# Tuning a minibinder against a phosphoesterase

The binder covers a stretch of strands and adjoining loops toward the C-terminal end of a phosphoesterase from Desulfurobacteriaceae. It is a 64-residue minibinder, and each trial mutates the best design so far, called the template. All structures and outcomes here come from a model's prediction of the interface, with nothing measured in a lab.

Target sequence: MKIAVVSDSHDNLSKIEEFAKIVNSEDIDLVIHCGDFVSPFSIKLLLSKLKCDFIGVFGNNDGEVAGLLKISGGLLEKTPIYKEIDGKRFAIMHEPFFVDSLSKSADFDYILYGHTHKLDTRVINGCQIINPGELCGYLTGKSTFVILDTFQRFVEVRVL

Starting binder: GLYLIAEYKETGTKNRIDLDSDVILDYIDPDKLTDDFIYRLEGSERRMTLEEAKELIRQRKANR

The predicted pose of the binder on its target:
């Protein structure tokens, strides 16, 4: 299963459109967004463009909760969430909460987080940690996301 | 492009690293590479030593 991991889009509508075009062109099965959409407009745009499945969590700047829930059709969840995807165990969060301890627990194959706007692709005790950086590019000047292949066990940082 | 594959020995998980990307070169720290990974260039069967992988990254950083 090919998964695009993205975070911290912060209403950058042009980067959201560019991201969606790449995802749609590359046989991606699922987008996981680790939070900080900010406005309902940005998630509306993202979901209107994507052809694949979507999982998202709220970030610390997602204050329009009712609007975001309505526009997303209930696809956004409170962090952290735990899911089994393609037989792999995922922890998905926005703010990094006990990432080092969770990685060492052997309970997860993947830990996905956002918030820091900083890339993180570490492997700790067999657990793949992923922060995809920021999609928006406002804090770092870099717009990034991560392609994860659970079958081939590949991880690659992509730059917009 | 030129890709470095860092494969984690215990699980076989592969990090595919774009050595032609300035963004990726800024992110990756050669001093944080460890022997917990097998290093090779994509398309090559030859395993690189840890020091060869570090030096490749340093050379790519210096030559941009």
């Amino acid at each position: 299963m090919k998964i695009a991991v993205v975070s911290d889009s912060h209403d950058n509508l042009s980067k959201i459109e560019e991201f969606a075009k790449i995802v749609n062109s590359e046989d991606i099965d699922l987008v996981i967004h680790c939070g900080d959409f900010v406005s309902p407009f940005s998630i509306k745009l993202l979901l209107s463009k994507l052809k694949c499945d979507f999982i998202g969590v709220f970030g610390n700047n997602d204050g329009e909760v009712a609007g975001l829930l309505k526009i997303s059709g209930g696809l956004l969840e409170k962090t952290p969430i735990y899911k089994e995807i393609d037989g792999k165990r995922f922890a998905i969060m926005h703010e990094p909460f006990f990432v080092d301890s969770l990685s060492k627990s052997a309970d997860f194959d993947y830990i996905l987080y956002g918030h820091t706007h900083k890339l993180d692709t570490r492997v700790i005790n067999g657990c793949q940690i992923i922060n995809p950086g920021e999609l928006c590019g406002y804090l770092t000047g870099k717009s990034t996301f991560v392609i994860l292949d659970t079958f081939q066990r590949f991880v690659e940082v992509r730059v917009l | 492009g030129l890709y470095l594959i860092a494969e984690y020995k215990e699980t076989g998980t592969k990090n595919r690293i774009d050595l032609d990307s300035d963004v990726i070169l800024d992110y990756i720290d050669p001093d944080k590479l460890t022997d917990d990974f097998i290093y090779r260039l994509e398309g090559s069967e030859r395993r690189m030593t840890l020091e060869e992988a570090k030096e490749l990254i340093r050379q790519r950083k210096a030559n941009r």

Mutations always refer to the binder. Residues numbered above 100 belong to the target, and the rest to the binder.

## The binder's strands and nearby loops

What do Tyr8Phe in strand 1 and Lys14Tyr in strand 2 do together? They are predicted to impair binding severely. In the template, Tyr8 rests against Val123 and Gly126, while Lys14 touches Phe154 and pairs its backbone with Arg153 and Val155. The variant cannot be placed reliably on the target, so either the lost hydroxyl or the new ring could be responsible.

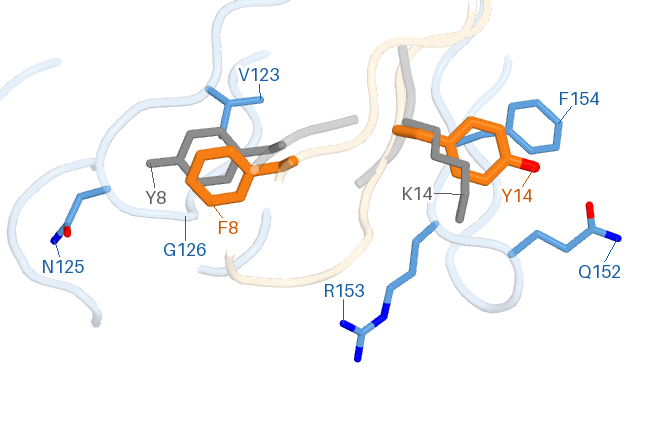
Lys14Tyr and Tyr8Phe near target Val123, Gly126, Arg153 and Phe154, with old side chains gray, new ones orange and target residues blue. Dashes in these pictures mark polar contacts in a single prediction; the text counts only contacts that most of the models share.

How does Ser21Glu, in the loop before helix 1, fare? Predicted affinity is higher. Serine only grazes Val159, whereas glutamate lies against it, probably using its extra methylene carbons to cover the nonpolar side chain. Glu21 enters the template.

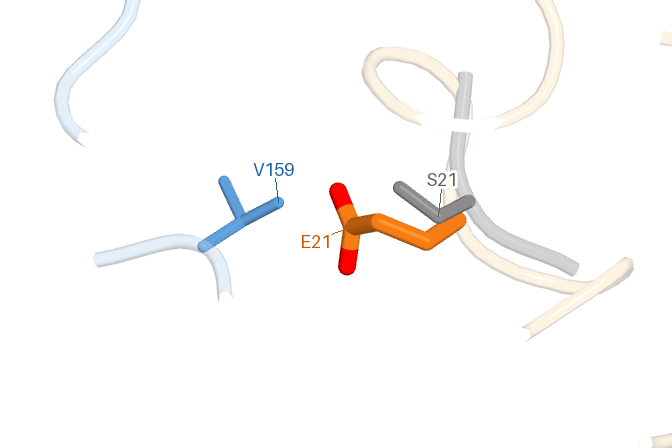
Ser21Glu beside target Val159.

What follows from Thr11His, in the loop between the first two strands, with Asn15His in strand 2? Predicted affinity falls steeply. Thr11 sits against Gly126 and hydrogen-bonds to Arg153 through the backbone; Asn15 hydrogen-bonds to Gln128 and touches Val155. No dependable pose emerges to show which histidine is poorly accommodated.

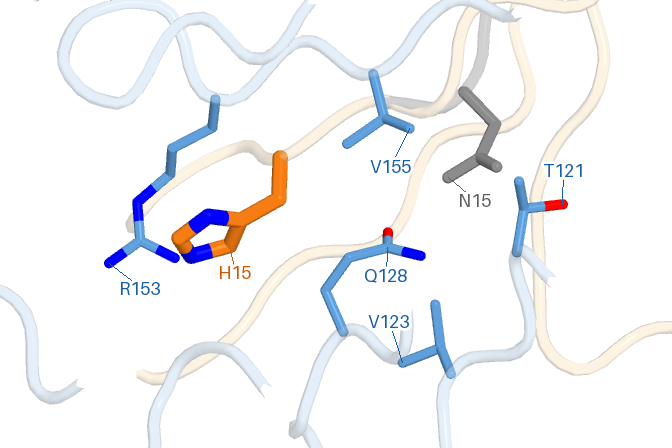
Asn15His laid onto the template's pose, near target Thr121, Gln128 and Val155.

What about Arg16Gln in strand 2 with Asp26Phe in helix 1? The pair is predicted to impair binding greatly. Arg16 forms a salt bridge with Glu156, as Asp26 does with Lys142, and neutral replacements can keep neither. That loss is a plausible cause, although the variant's placement is too uncertain to inspect.

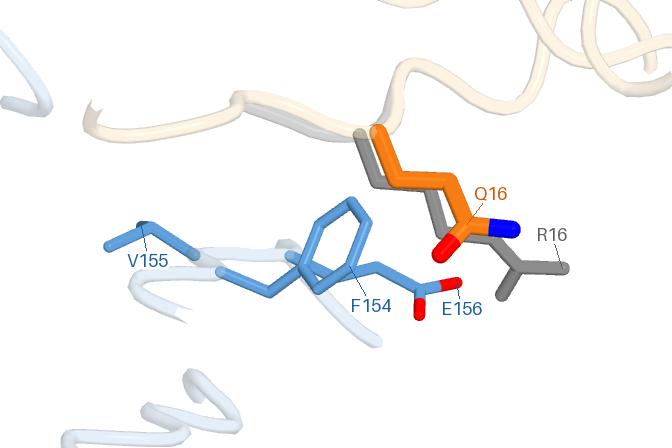
Arg16Gln laid onto the template's pose, near target Phe154, Val155 and Glu156.

How does Asn15His behave alongside Tyr8Asp? This combination is predicted to improve binding, and both mutations join the template. His15 keeps the Gln128 hydrogen bond and the Val155 contact while also reaching Thr121. Asp8 merely brushes Val123, giving up the tyrosine's packing. Nearby, Thr13 gains contact with Arg153 and Arg16 with Phe154, while Lys14 loses Phe154 and a hydrogen bond to the Gln152 backbone.

Neither mutation can be credited alone. Still, histidine is evidently acceptable at 15 in this setting, which casts suspicion on Thr11His in the earlier pairing.

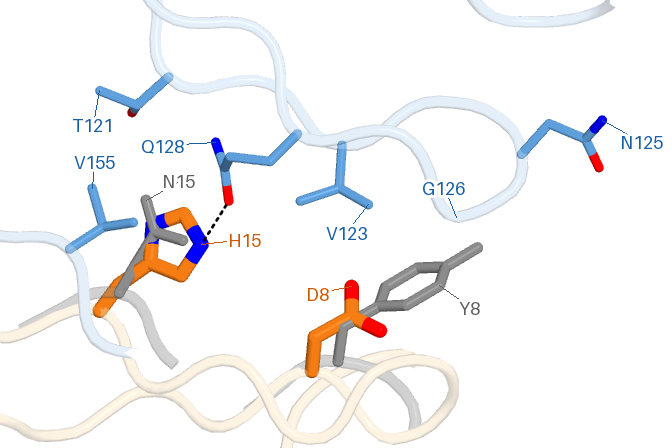
Asn15His and Tyr8Asp near target Thr121, Val123, Gln128 and Val155.

## Strand 2, the preceding loop and helix 1

What happens with Lys14Phe and, in helix 1, Val23Gln? Predicted affinity is much lower. Lys14 supplies backbone pairing with Arg153 and Val155, and Val23 nestles against Lys142 and Val159. A polar amide may suit that spot less than valine does, but without a trustworthy pose the two effects cannot be separated.

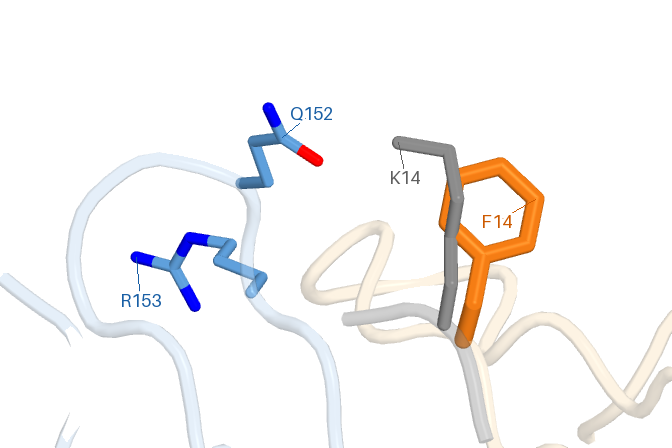
Lys14Phe near target Gln152 and Arg153.

What is the effect of Thr13Gln in strand 2 with Ile24Trp in helix 1? They are predicted to impair binding sharply, and the variant finds no clear position. Thr13 lies against Arg153, and Ile24 covers Val157 and Val159. Tryptophan may be too bulky for those valines, while glutamine gives up the β-branching that tends to favor strands.

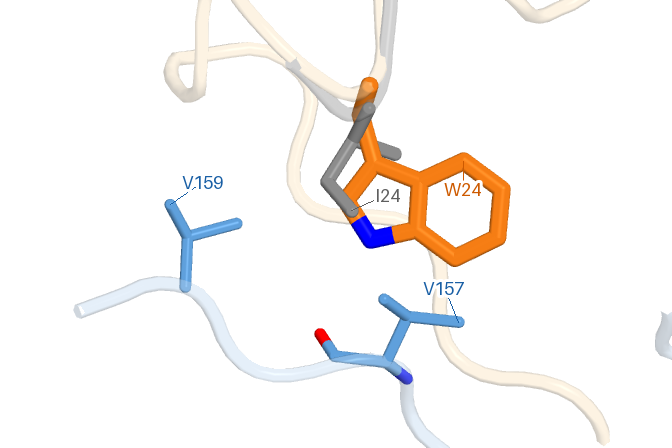
Ile24Trp laid onto the template's pose, near target Val157 and Val159.

How does Lys14Phe fare with the loop mutation Glu10Phe? Predicted affinity drops a long way. Phe14 retains the backbone pairing, and Phe10 settles against Gly126, where glutamate only skimmed Asn125 and Gly126. His15 loses Thr121, but that hardly explains so large a fall. Every variant with a ring at 14 has now done poorly, though always with a second mutation.

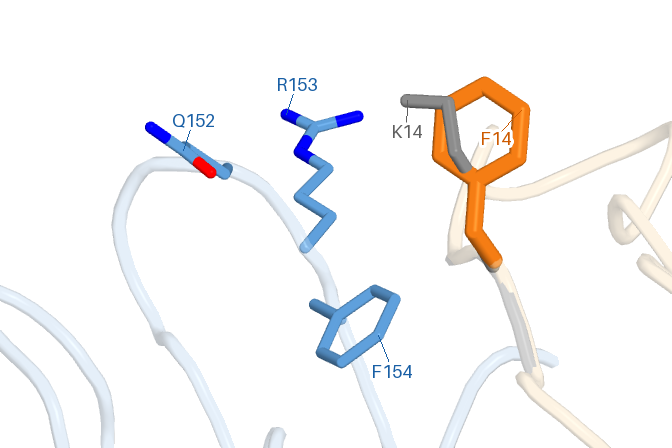
Lys14Phe near target Gln152, Arg153 and Phe154.

And the neighboring loop mutations Glu10Gln and Thr11Gln? These are predicted to impair binding heavily. Yet Gln10 now touches Gly126 and hydrogen-bonds to its backbone, Gln11 keeps the threonine's contacts with Gly126 and Arg153, and Thr13 gains Phe154. The contacts do not explain the result: a busier interface need not be a better one.

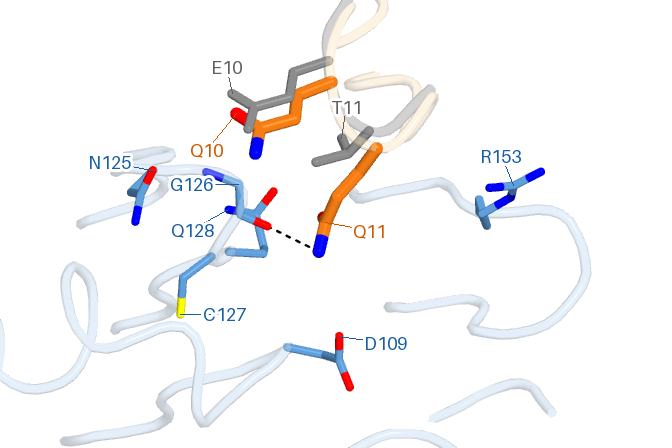
Thr11Gln and Glu10Gln near target Asn125, Gly126 and Arg153.

What comes of His15Tyr with Glu21Leu? Predicted affinity is far below the template's, with no reliable pose. His15 fits against Thr121 and Val155 while bonding to Gln128, and the longer tyrosine may be unable to do both. Leucine might seem a natural partner for Val159 in place of Glu21, but its own effect is hidden here.

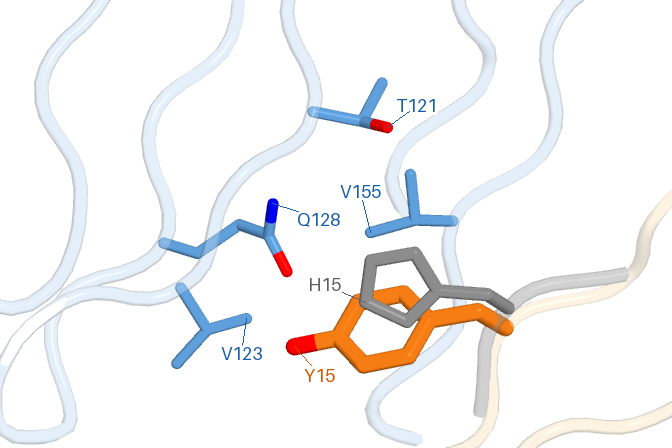
His15Tyr laid onto the template's pose, near target Thr121, Gln128 and Val155.

Where do Arg16Tyr and the helix 1 mutation Tyr27Leu lead? They lead to much lower predicted affinity and an unresolved placement. Arg16 lies along Phe154 and Glu156, and tyrosine cannot keep its salt bridge. Tyr27 rests on Leu119 and hydrogen-bonds to Thr121, including its backbone; leucine is nonpolar but lacks the hydroxyl. Either loss could matter.

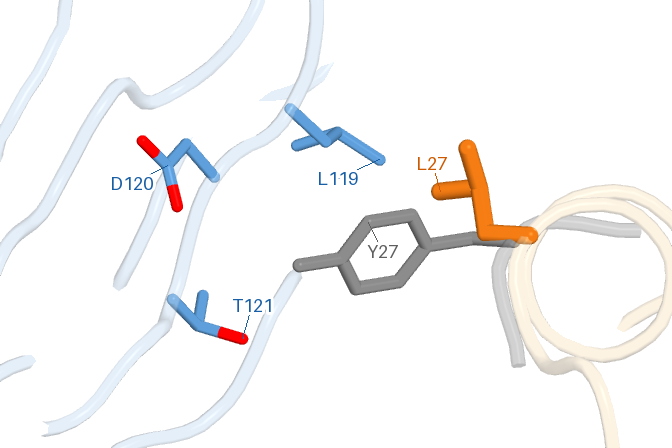
Tyr27Leu laid onto the template's pose, near target Leu119, Asp120 and Thr121.

## The helix face and the strand beside it

What do Glu10Ala and Val23Ile change? Predicted affinity is lower, though less drastically than in the preceding setbacks. Ala10 has no lasting contact with the target, where glutamate had a faint one, and Ile23 meets Lys142 and Val159 just as valine does. The extra carbon may crowd the site, or the loop may miss its glutamate.

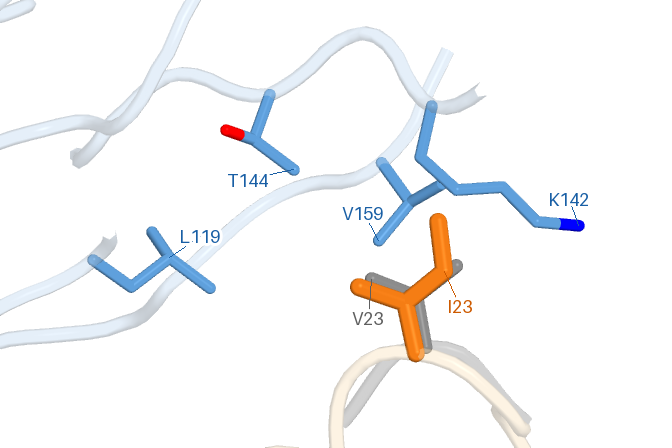
Val23Ile near target Lys142, Thr144 and Val159.

What if strand 2 takes both His15Leu and Arg16Gly? The change is predicted to impair binding badly, leaving no credible pose. Leucine cannot make the side-chain hydrogen bond to Gln128, and glycine has nothing to offer Phe154 or Glu156. Glycine's flexibility may also loosen the backbone pairing with Val155.

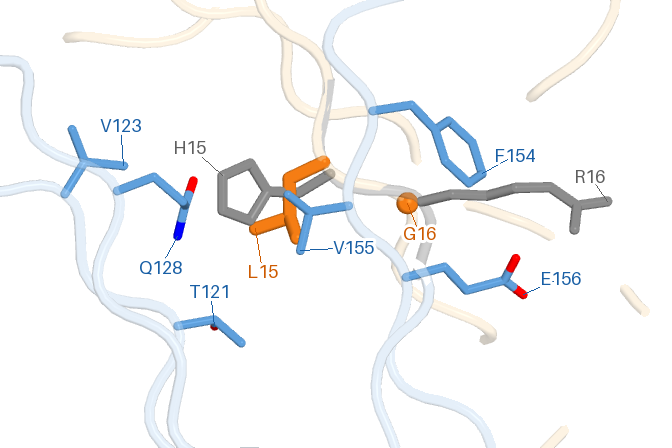
His15Leu and Arg16Gly laid onto the template's pose, near target Gln128, Phe154, Val155 and Glu156.

What does Val23Leu do by itself? Predicted affinity is far lower. Leucine keeps Lys142 and Val159 and additionally reaches Thr144, so lost contact is not the explanation. More likely the site favors a compact side chain, which fits the poorer results with isoleucine and glutamine too. Here the effect belongs to position 23 alone.

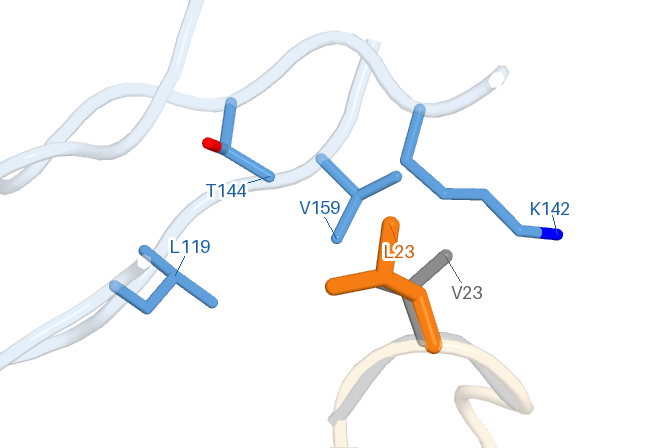
Val23Leu near target Lys142, Thr144 and Val159.

How do Thr11Val and Tyr27Val compare with the template? They are predicted to impair binding greatly, and the variant's position is uncertain. Valine mimics the shape of Thr11 beside Gly126 but lacks its hydroxyl. At 27 it is much shorter than tyrosine and cannot reproduce the side-chain bonding to Thr121, a shortcoming it shares with leucine.

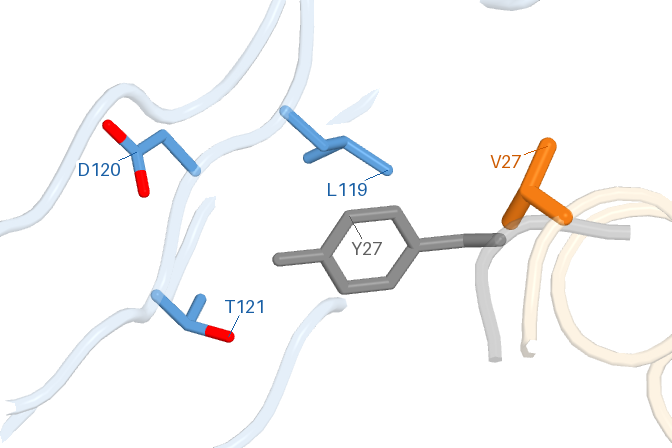
Tyr27Val laid onto the template's pose, near target Leu119, Asp120 and Thr121.

## Strand positions and the helices

What results from Thr13Ile with Glu55Ala in helix 2? The pair is predicted to improve binding, and both mutations are carried forward. Threonine leans only on Arg153, whereas isoleucine also reaches Tyr110 and Val155. Lys14 recovers Phe154 and its bond to the Gln152 backbone, while His15 loses Val155.

Position 55 makes no lasting target contact either way. A larger, nonpolar, still β-branched residue at 13 is therefore the likelier cause, though an indirect effect of Ala55 remains possible.

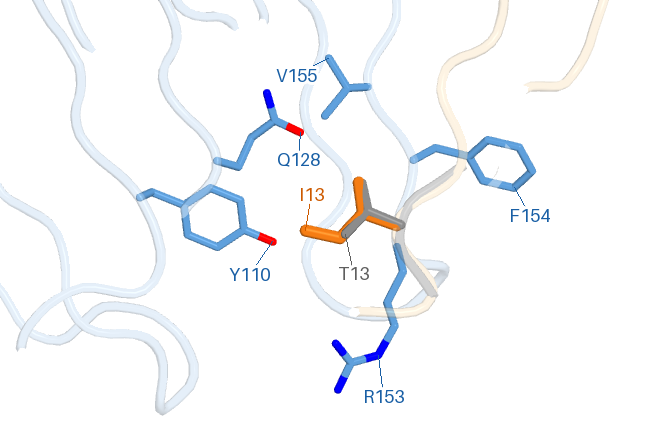
Thr13Ile near target Tyr110, Arg153 and Val155.

What about Lys14Thr with Ile24Tyr? Predicted affinity plunges, and no pose is dependable. Threonine probably lacks the reach of Lys14 toward Gln152 and Phe154. Tyrosine, like tryptophan before it, puts a large ring where Ile24 fits against Val157 and Val159. Both are plausible liabilities.

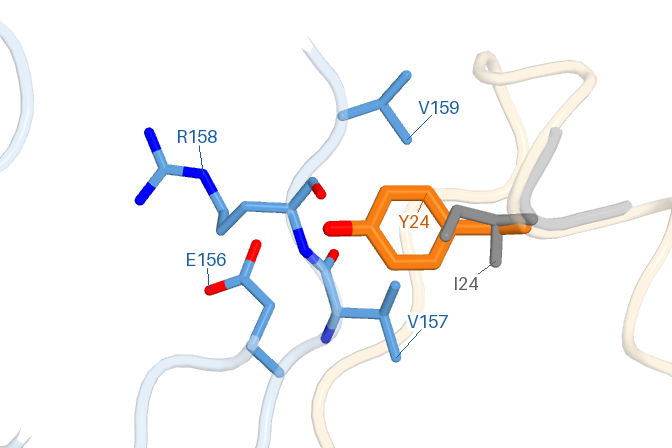
Ile24Tyr laid onto the template's pose, near target Val157 and Val159.

How does Glu21Leu fare with Ile5Asn in strand 1? They are predicted to impair binding severely, again without a settled placement. Ile5 scarcely meets Phe154, so asparagine might instead disturb the binder's own fold. Leucine replaces the glutamate lying against Val159; it has done poorly in both pairings but is never tested alone.

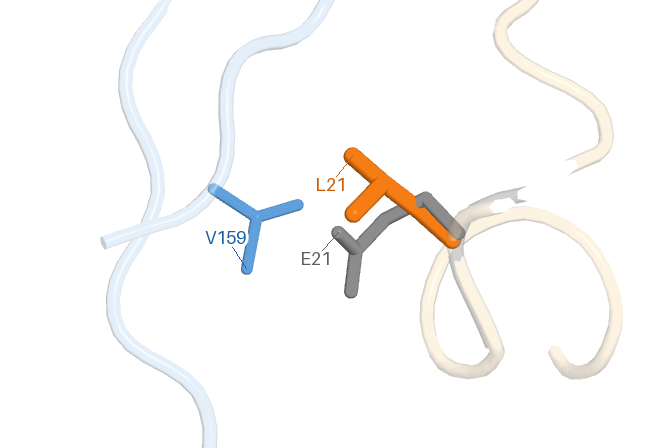
Glu21Leu laid onto the template's pose, beside target Val159.

## The whole interface

The best design carries Tyr8Asp, Thr13Ile, Asn15His, Ser21Glu and Glu55Ala. Its predicted affinity is far higher than the starting binder's, and its interface is modelled with confidence.

Final binder: GLYLIAEDKETGIKHRIDLDEDVILDYIDPDKLTDDFIYRLEGSERRMTLEEAKALIRQRKANR

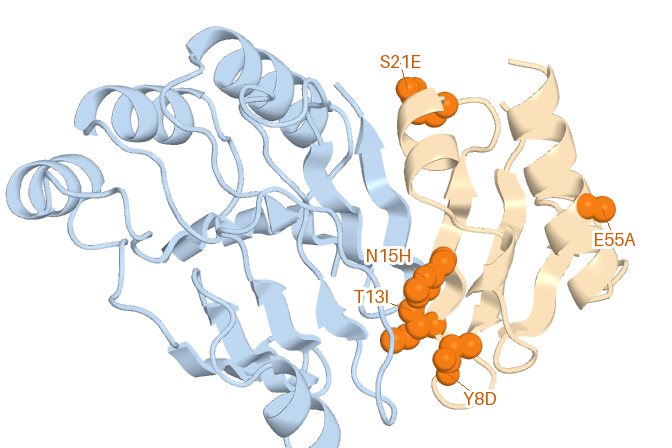
The final complex, with the target pale blue, the binder pale orange and side chains that differ from the start shown as orange spheres.

The predictions favor a binder strand that pairs with the target's Arg153 and Val155 through the backbone at 14 and 16. Along it, they favor a branched nonpolar residue at 13 against Tyr110 and Val155, lysine at 14 reaching Gln152 and Phe154, histidine at 15 bonding to Gln128, and arginine at 16 opposite Glu156. In the flanking loops, Thr11 suits Gly126 and Glu21 suits Val159.

On helix 1, the favored arrangement is a compact valine at 23, isoleucine at 24 over Val157 and Val159, aspartate at 26 opposite Lys142, and tyrosine at 27 bonding to Thr121. The clearest thing to avoid is a larger residue at 23. Paired mutations give less certain warnings against rings at 14 or 24, replacing Thr11, leucine at 21, and removing the salt bridges or the Tyr27 hydroxyl.